# A minibinder for a bacterial Archease domain-containing protein

The target is a bacterial Archease domain-containing protein.

Target sequence: MTIKKPRYELLDHTADMGMAVNSSGLQELFKQAAAAMLDIILENPPKGKGRKIRVSLEGADLTDLMVRWLGEILYMLQGDGLVVTDIEFEHLTSVSLRAVAQTVPFKPGIHIIRHEIKAVTYHQSLVSQDGTGWKTKIIFDM

Starting binder: RREEIIAEVLERVKDLPPKEQIAAANRILREIMIRITGRKSMSPLSPEDKFDFYAAMREIEEALAAQ

Predicted structure:
């Protein structure tokens, strides 16, 4: 999953921007959601190996966990200047996750910001499962 | 105290157009959390502080939706 363009639908309901992601597995859903958010932010998301960051989170339910997960990846970029390029889950349940993220430094002037996402929100955000697989809808503060 | 912070955030966004309230609330709460923890950004916050931030944001979003 390190170089492929993530599959997502951009949600544009006039006032809010978001994304919808579908996947056959829960870990893949979290990976695809992270890649999609970064693709929205960056014109050409960087690839490659670099500094590994361990992420450990708990949430009240899957939706909460997804919002927190995407928030952590966003804040790595905004606060630490690190772009996540690859993700490996050690475990992922409905209420907790532990993952190792590969990161590379964000380089202004080389890496181009397409859209500024200020926060991942709970507003109309959802993670659900049906007979075809897993899906999530996430609304961003732009 | 979280409930006092939530009340402050809701009051500060009350006069904004509804479509702008969540984004403004998130920005304001991030600024408050950064100020009270002495950090430079959200990323280095402790797991406990991050948990509090997300819990507070969820409550704020629920309160705004009830209007």
């Amino acid at each position: 999953m390190t170089i492929k363009k993530p599959r997502y639908e951009l949600l544009d309901h006039t006032a809010d921007m978001g994304m919808a992601v579908n996947s056959s597995g829960l870990q893949e859903l979290f990976k695809q959601a992270a890649a999609a958010m970064l693709d929205i932010i960056l014109e050409n998301p960087p690839k490659g190996k670099g500094r590994k960051i361990r992420v450990s989170l708990e949430g009240a339910d899957l939706t909460d966990l997804m919002v927190r997960w995407l928030g952590e990846i966003l804040y790595m970029l905004q606060g630490d200047g690190l772009v996540v390029t690859d993700i490996e889950f050690e475990h992922l349940t409905s209420v907790s996750l532990r993952a190792v993220a590969q990161t590379v430094p964000f380089k202004p002037g080389i890496h181009i910001i397409r859209h500024e996402i200020k926060a991942v929100t709970y507003h109309q955000s959802l993670v659900s499962q049906d007979g075809t697989g897993w899906k999530t809808k996430i609304i961003f503060d732009m | 105290r979280r409930e006092e912070i939530i009340a402050e955030v809701l009051e500060r966004v009350k006069d904004l157009p509804p479509k702008e309230q969540i984004a403004a609330a998130n920005r304001i709460l991030r600024e408050i959390m950064i100020r009270i923890t002495g950090r430079k950004s959200m990323s280095p916050l402790s797991p406990e502080d991050k948990f509090d931030f997300y819990a507070a944001m969820r409550e704020i979003e629920e309160a705004l939706a009830a209007q």

All structures, and the effect of every sequence change on binding, are computed predictions rather than measurements.

## The binder's helix 3 and preceding loop

Y54G, in the binder's helix 3, is predicted to weaken binding. Neither version is placed reliably on the target, so contacts cannot explain the loss, and the starting sequence remains the template.

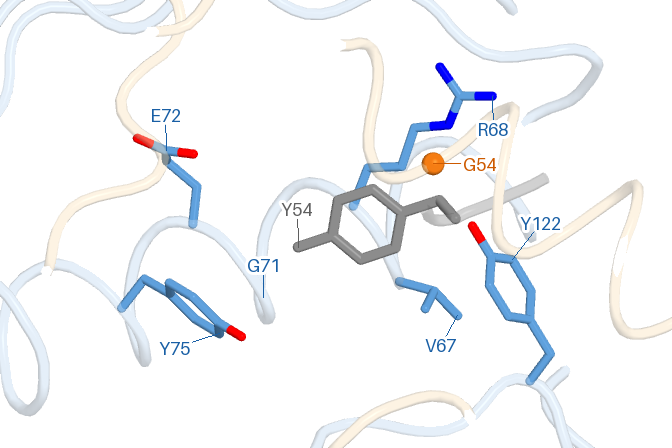
Y54G near target R68, E72 and Y75, with the old side chain gray, the new one orange and target residues blue. The close-ups each come from a single predicted structure, whose polar contacts are dashed; the description keeps to bonds found in a majority of the models.

With M42H in the loop and F51A in helix 3, predicted binding is improved. The binder now adopts a defined position: H42 hydrogen-bonds to target E72 and rests against Y75, while A51 just grazes target R68. Histidine offers a polar partner that methionine cannot, but either change could be responsible. This design becomes the template.

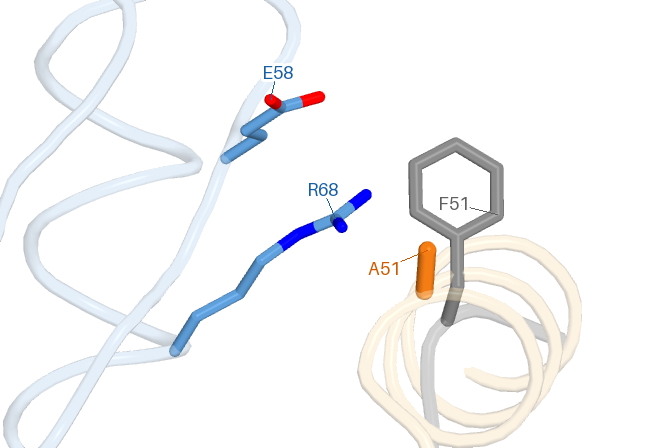
F51A beside target E58 and R68.

## Helix 2 and the target's K118–T121 strand

N26S is predicted to weaken binding sharply. In the template, N26 lies against target A119; with serine, the binder has no dependable placement. The shorter side chain may fail to reach the strand.

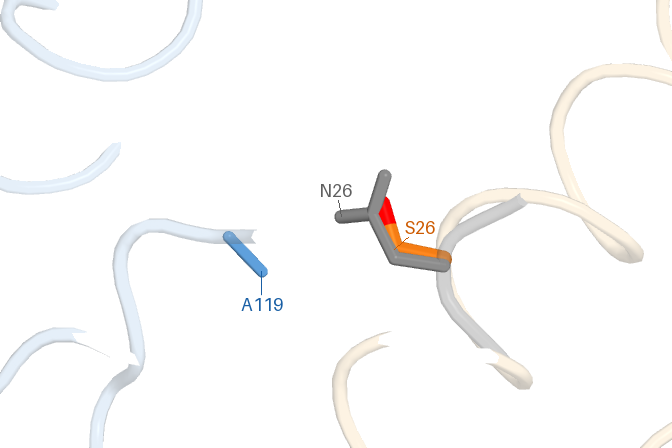
N26S near target A119, with the variant laid onto the earlier design's pose.

Predicted binding also falls steeply with I22T. The binder's I22 sits against target T121, and the docking becomes uncertain once it is replaced. Threonine keeps the branching but is smaller and more polar, so it probably covers this surface less well.

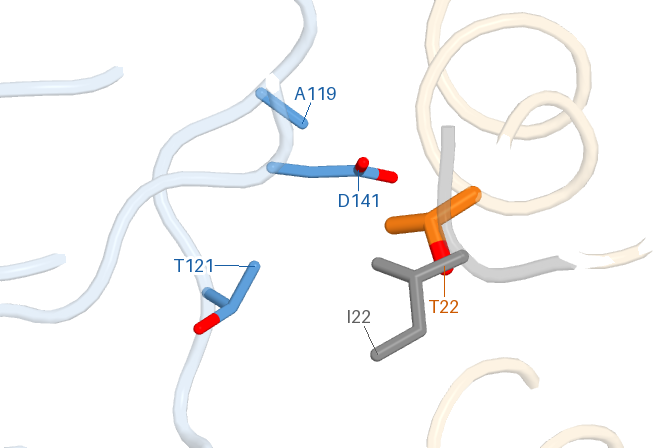
I22T near target A119, T121 and D141.

## The loop and the far end of helix 3

P44E, in the binder's loop, is predicted to strengthen binding greatly. Neither residue makes a consistent target contact, and the gains appear elsewhere: binder R30 hydrogen-bonds to target Q78, S41 hydrogen-bonds to target D80, and Y54 settles against target Y75. Removing proline's backbone constraint may let the loop seat better. The template now carries M42H, P44E and F51A.

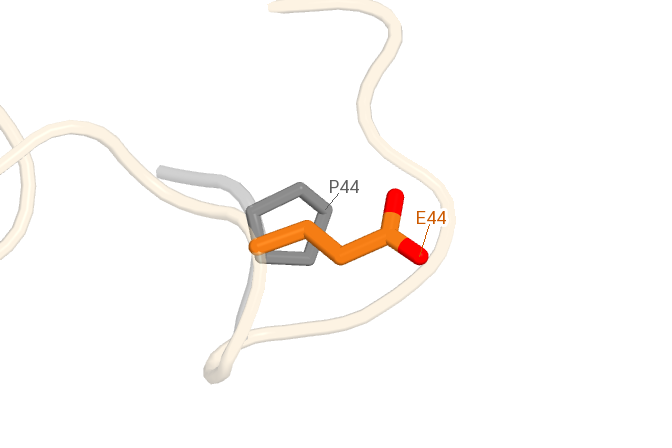
P44E, with no target residue close enough to be drawn.

E61L is predicted to be very harmful. The binder's E61, in helix 3, lies against target T121 and Y122 and hydrogen-bonds to the backbone of Y122 and H123. Leucine keeps only the Y122 contact, and its hydrocarbon side chain cannot replace those bonds.

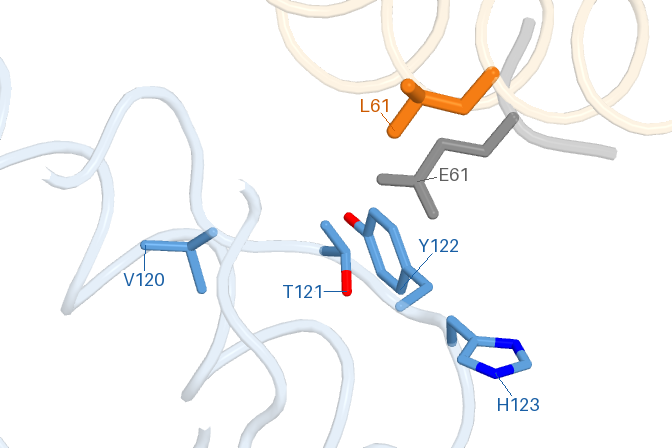
E61L beside target T121, Y122 and H123.

Arginine at the same position, E61R, greatly reduces predicted binding too, and leaves the binder's placement unresolved. Glutamate's carboxylate presumably accepts hydrogen bonds from the target's backbone NH groups, a role that arginine, a donor, cannot fill.

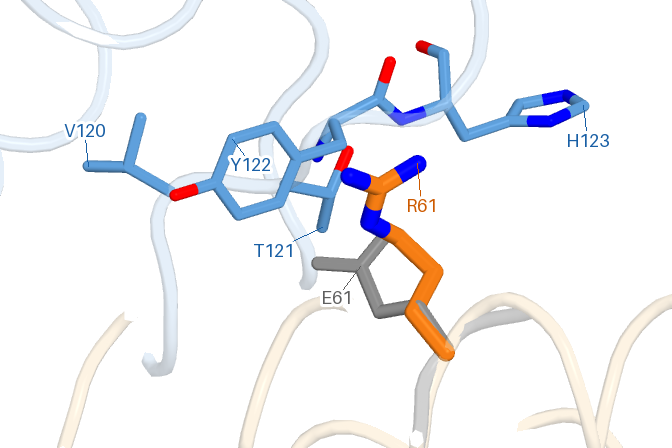
E61R near target T121, Y122 and H123, with the variant laid onto the earlier design's pose.

## Around target K118 and Y75

A23D, in helix 2, is predicted to weaken binding. Like alanine, the aspartate touches target K118, but it also brings a negative charge close to target D141, and binder N26 loses contact with A119. Repulsion plausibly outweighs any attraction to the lysine.

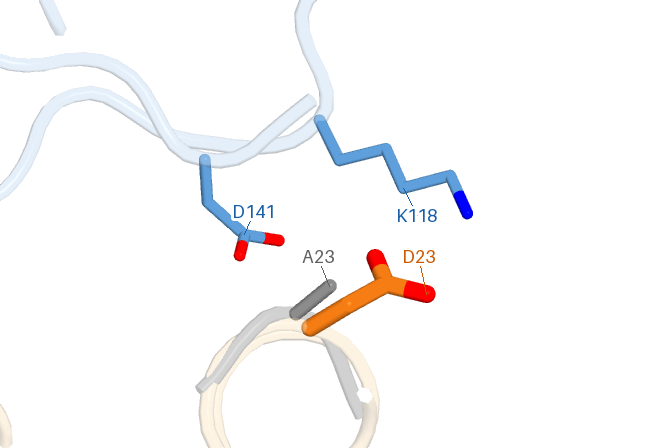
A23D beside target K118 and D141.

Together, R30K in helix 2 and R58S in helix 3 are predicted to be very harmful. Yet K30 still touches target Y75 and hydrogen-bonds to Q78, and S58 still meets target Y122. Both side chains are smaller and may bury less surface, but the contacts neither explain the drop nor show which change causes it.

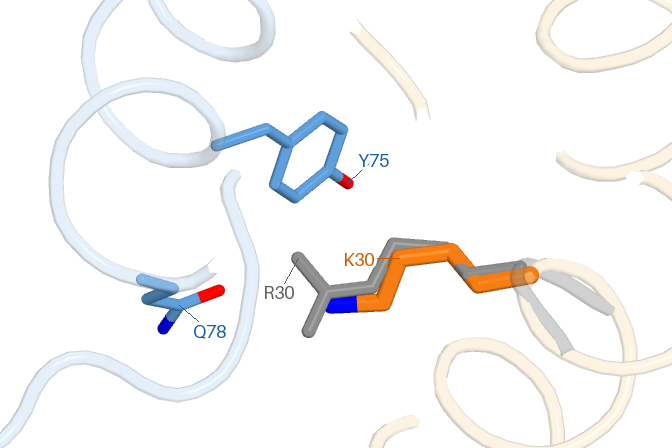
R30K beside target Y75 and Q78.

Predicted binding is much reduced by S43A in the loop with F53M in helix 3. Alanine lacks the hydroxyl that bonds to target D80, and methionine does not maintain phenylalanine's contact with target Y75. Binder H42 gains contact with target E72, but N26 loses its bond to Y75 and its contact with A119, and R30 lets go of Q78. Either change could be loosening this network.

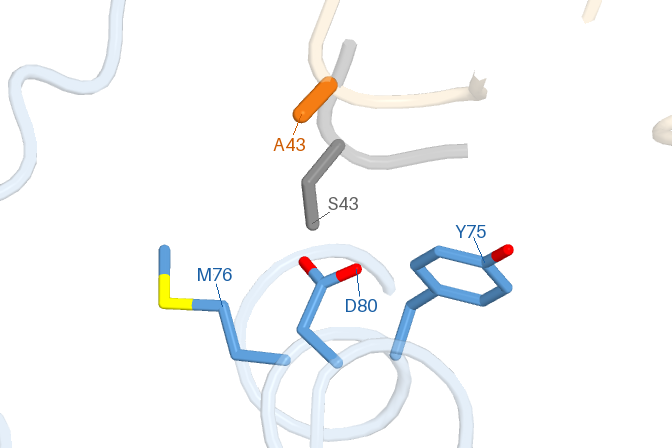
S43A near target Y75, M76 and D80.

Y54R is predicted to weaken binding severely. The template's Y54 nestles against target R68, E72 and Y75, hydrogen-bonding to E72 and to the backbone of R68 and E72. With arginine, no reliable arrangement emerges. Since glycine also fared poorly in the starting sequence, the site likely suits a ring bearing a hydroxyl.

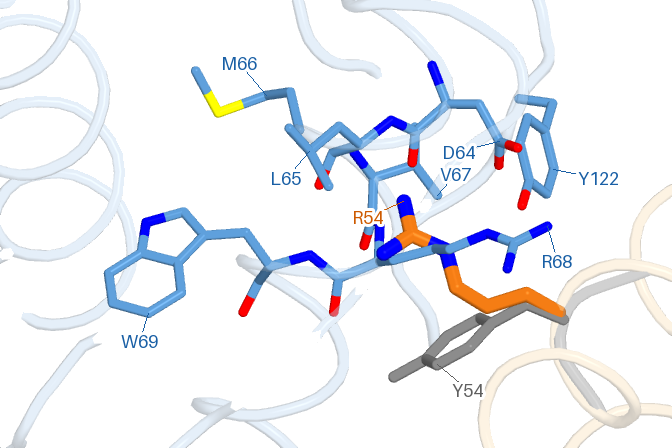
Y54R near target D64, R68 and Y122, with the variant laid onto the earlier design's pose.

## Around target T121–H123 and D141

Combining A23Y and E61S lowers predicted binding greatly. Y23 trades alanine's contact with target K118 for T121, D141 and a hydrogen bond to D16, while S61 only brushes target Y122. Binder M57 reaches Y122, and R27 forms a salt bridge with target D141 but also approaches the like-charged K118. Meanwhile, binder N26, R30 and S41 lose their bonds to Y75, Q78 and D80. The binder seems to shift, gaining on one side at the other's expense.

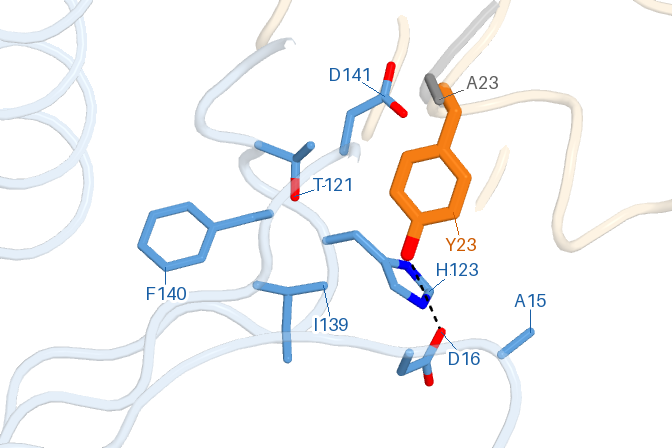
A23Y near target D16, T121 and D141, with the old binder laid onto the new pose.

E61K is predicted to be very harmful, and the complex is no longer well defined. Like leucine and arginine, lysine cannot accept the backbone hydrogen bonds at target Y122 and H123, which is the likely common cause.

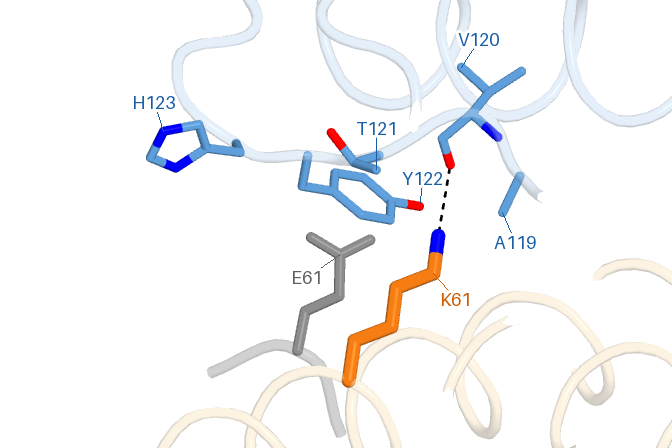
E61K near target T121, Y122 and H123.

For S41Q with E61T, predicted binding drops heavily. Q41 keeps the bond to target D80 and adds contact with G79, including a backbone hydrogen bond. T61 touches target Y122 and H123 but, perhaps being too short, bonds to neither. Binder I22 gains contact with H123, and Y54 and M57 with Y122, while the A23–K118, R30–Q78 and Y54–R68 backbone links (binder first) disappear. Losing glutamate is a plausible cause, though S41Q may contribute.

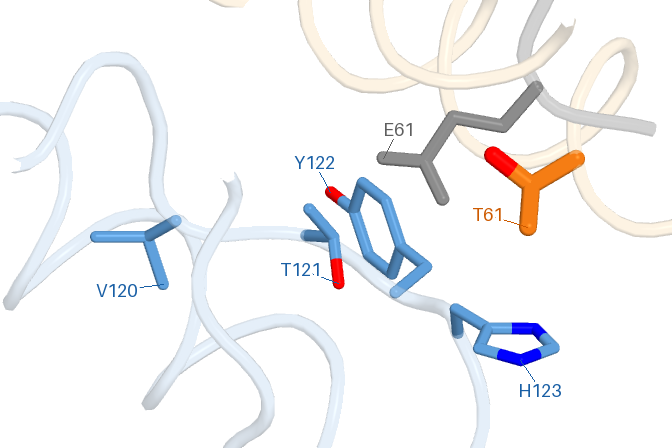
E61T beside target T121, Y122 and H123.

A23L with Y54E is predicted to weaken binding drastically, and the binder finds no trustworthy position. Leucine adds bulk beside target K118, while glutamate removes the tyrosine ring and could repel target E72. Their separate effects are unknown.

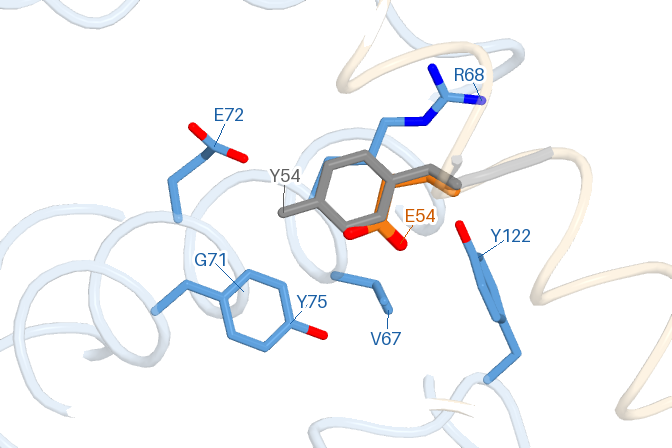
Y54E near target R68, E72 and Y75, with the variant laid onto the earlier design's pose.

I22M reduces predicted binding. In this template I22 only skims target T121 and D141, whereas methionine leans on D141. A greasy chain against a carboxylate offers little, and, as with threonine, losing isoleucine's compact hydrophobic shape may matter.

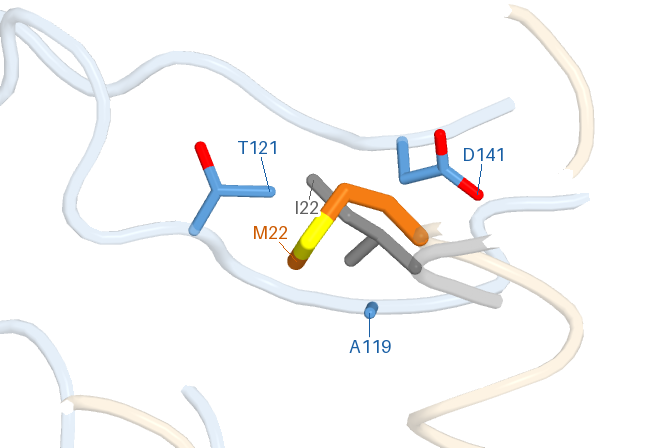
I22M near target A119, T121 and D141.

The double charge reversal R58E and E61R is predicted to be very harmful. The template's contacts from both residues to target Y122 give way to an uncertain docking. E61R alone already has this effect, so the design says little about E58.

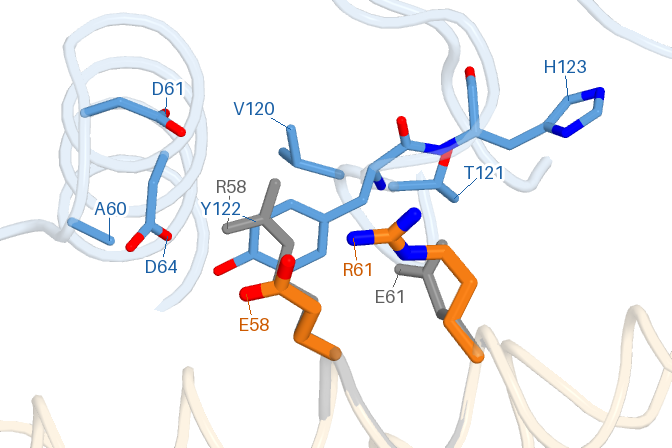
E61R and R58E near target D61, D64, Y122 and H123, with the variant laid onto the earlier design's pose.

With R58F, predicted binding is essentially unchanged. Phenylalanine rests against target Y122 as arginine does, suggesting that this position supplies contact surface and does not need a positive charge. The template keeps R58.

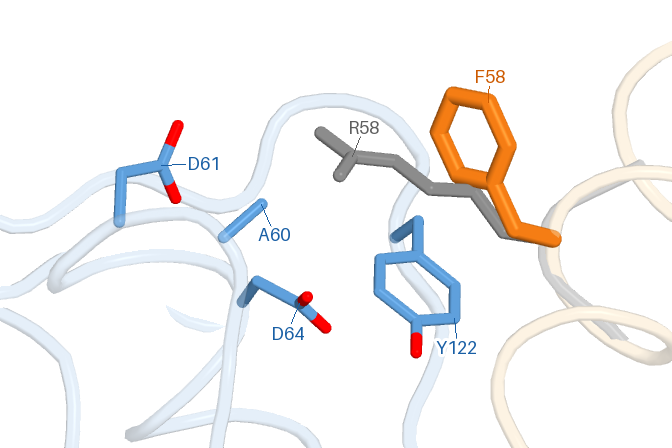
R58F near target D61, D64 and Y122.

## The whole interface

The best design carries M42H, P44E and F51A. Its predicted binding is much stronger than that of the start, and its interface is modelled with confidence.

Final binder: RREEIIAEVLERVKDLPPKEQIAAANRILREIMIRITGRKSHSELSPEDKADFYAAMREIEEALAAQ

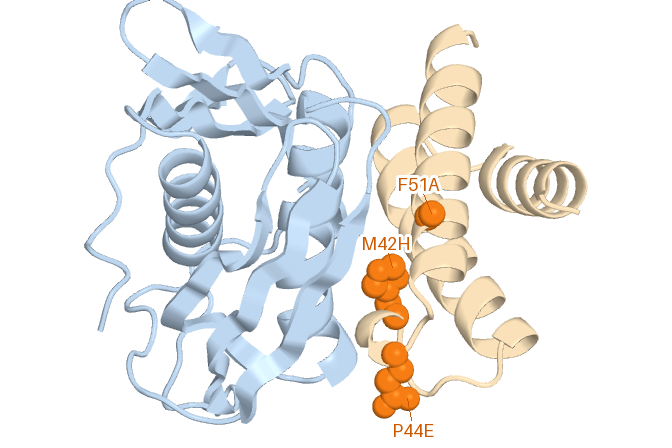
The final complex, with the target pale blue, the binder pale orange and side chains that differ from the start as orange spheres.

The predictions favor a binder that grips both the target's R68–D80 region and its K118–H123 segment. In the first, they favor tyrosine at binder position 54, combining ring contact with hydrogen bonds. Binder N26, R30, H42 and F53 surround target Y75. Polar side chains complete the patch: H42 and a salt bridge from K50 engage target E72, R30 bonds to Q78, and the hydroxyls of S41 and S43 bond to D80. Most of these roles rest on modelled contacts or paired changes rather than isolated tests.

Along the second segment, the predictions favor glutamate at binder position 61, reaching the backbone of target Y122 and H123. They also prefer isoleucine at 22, alanine at 23 and asparagine at 26, while 58 accepts either arginine or phenylalanine against Y122. In the loop, glutamate at 44 is strongly preferred to proline despite having no steady target contact.

The changes to avoid, by these predictions, are a hydrophobic or positive residue at 61, replacing the tyrosine at 54, shortening 26, and placing negative charge at 23 near target D141. New contacts are not expected to help when they come at the cost of the existing hydrogen bonds.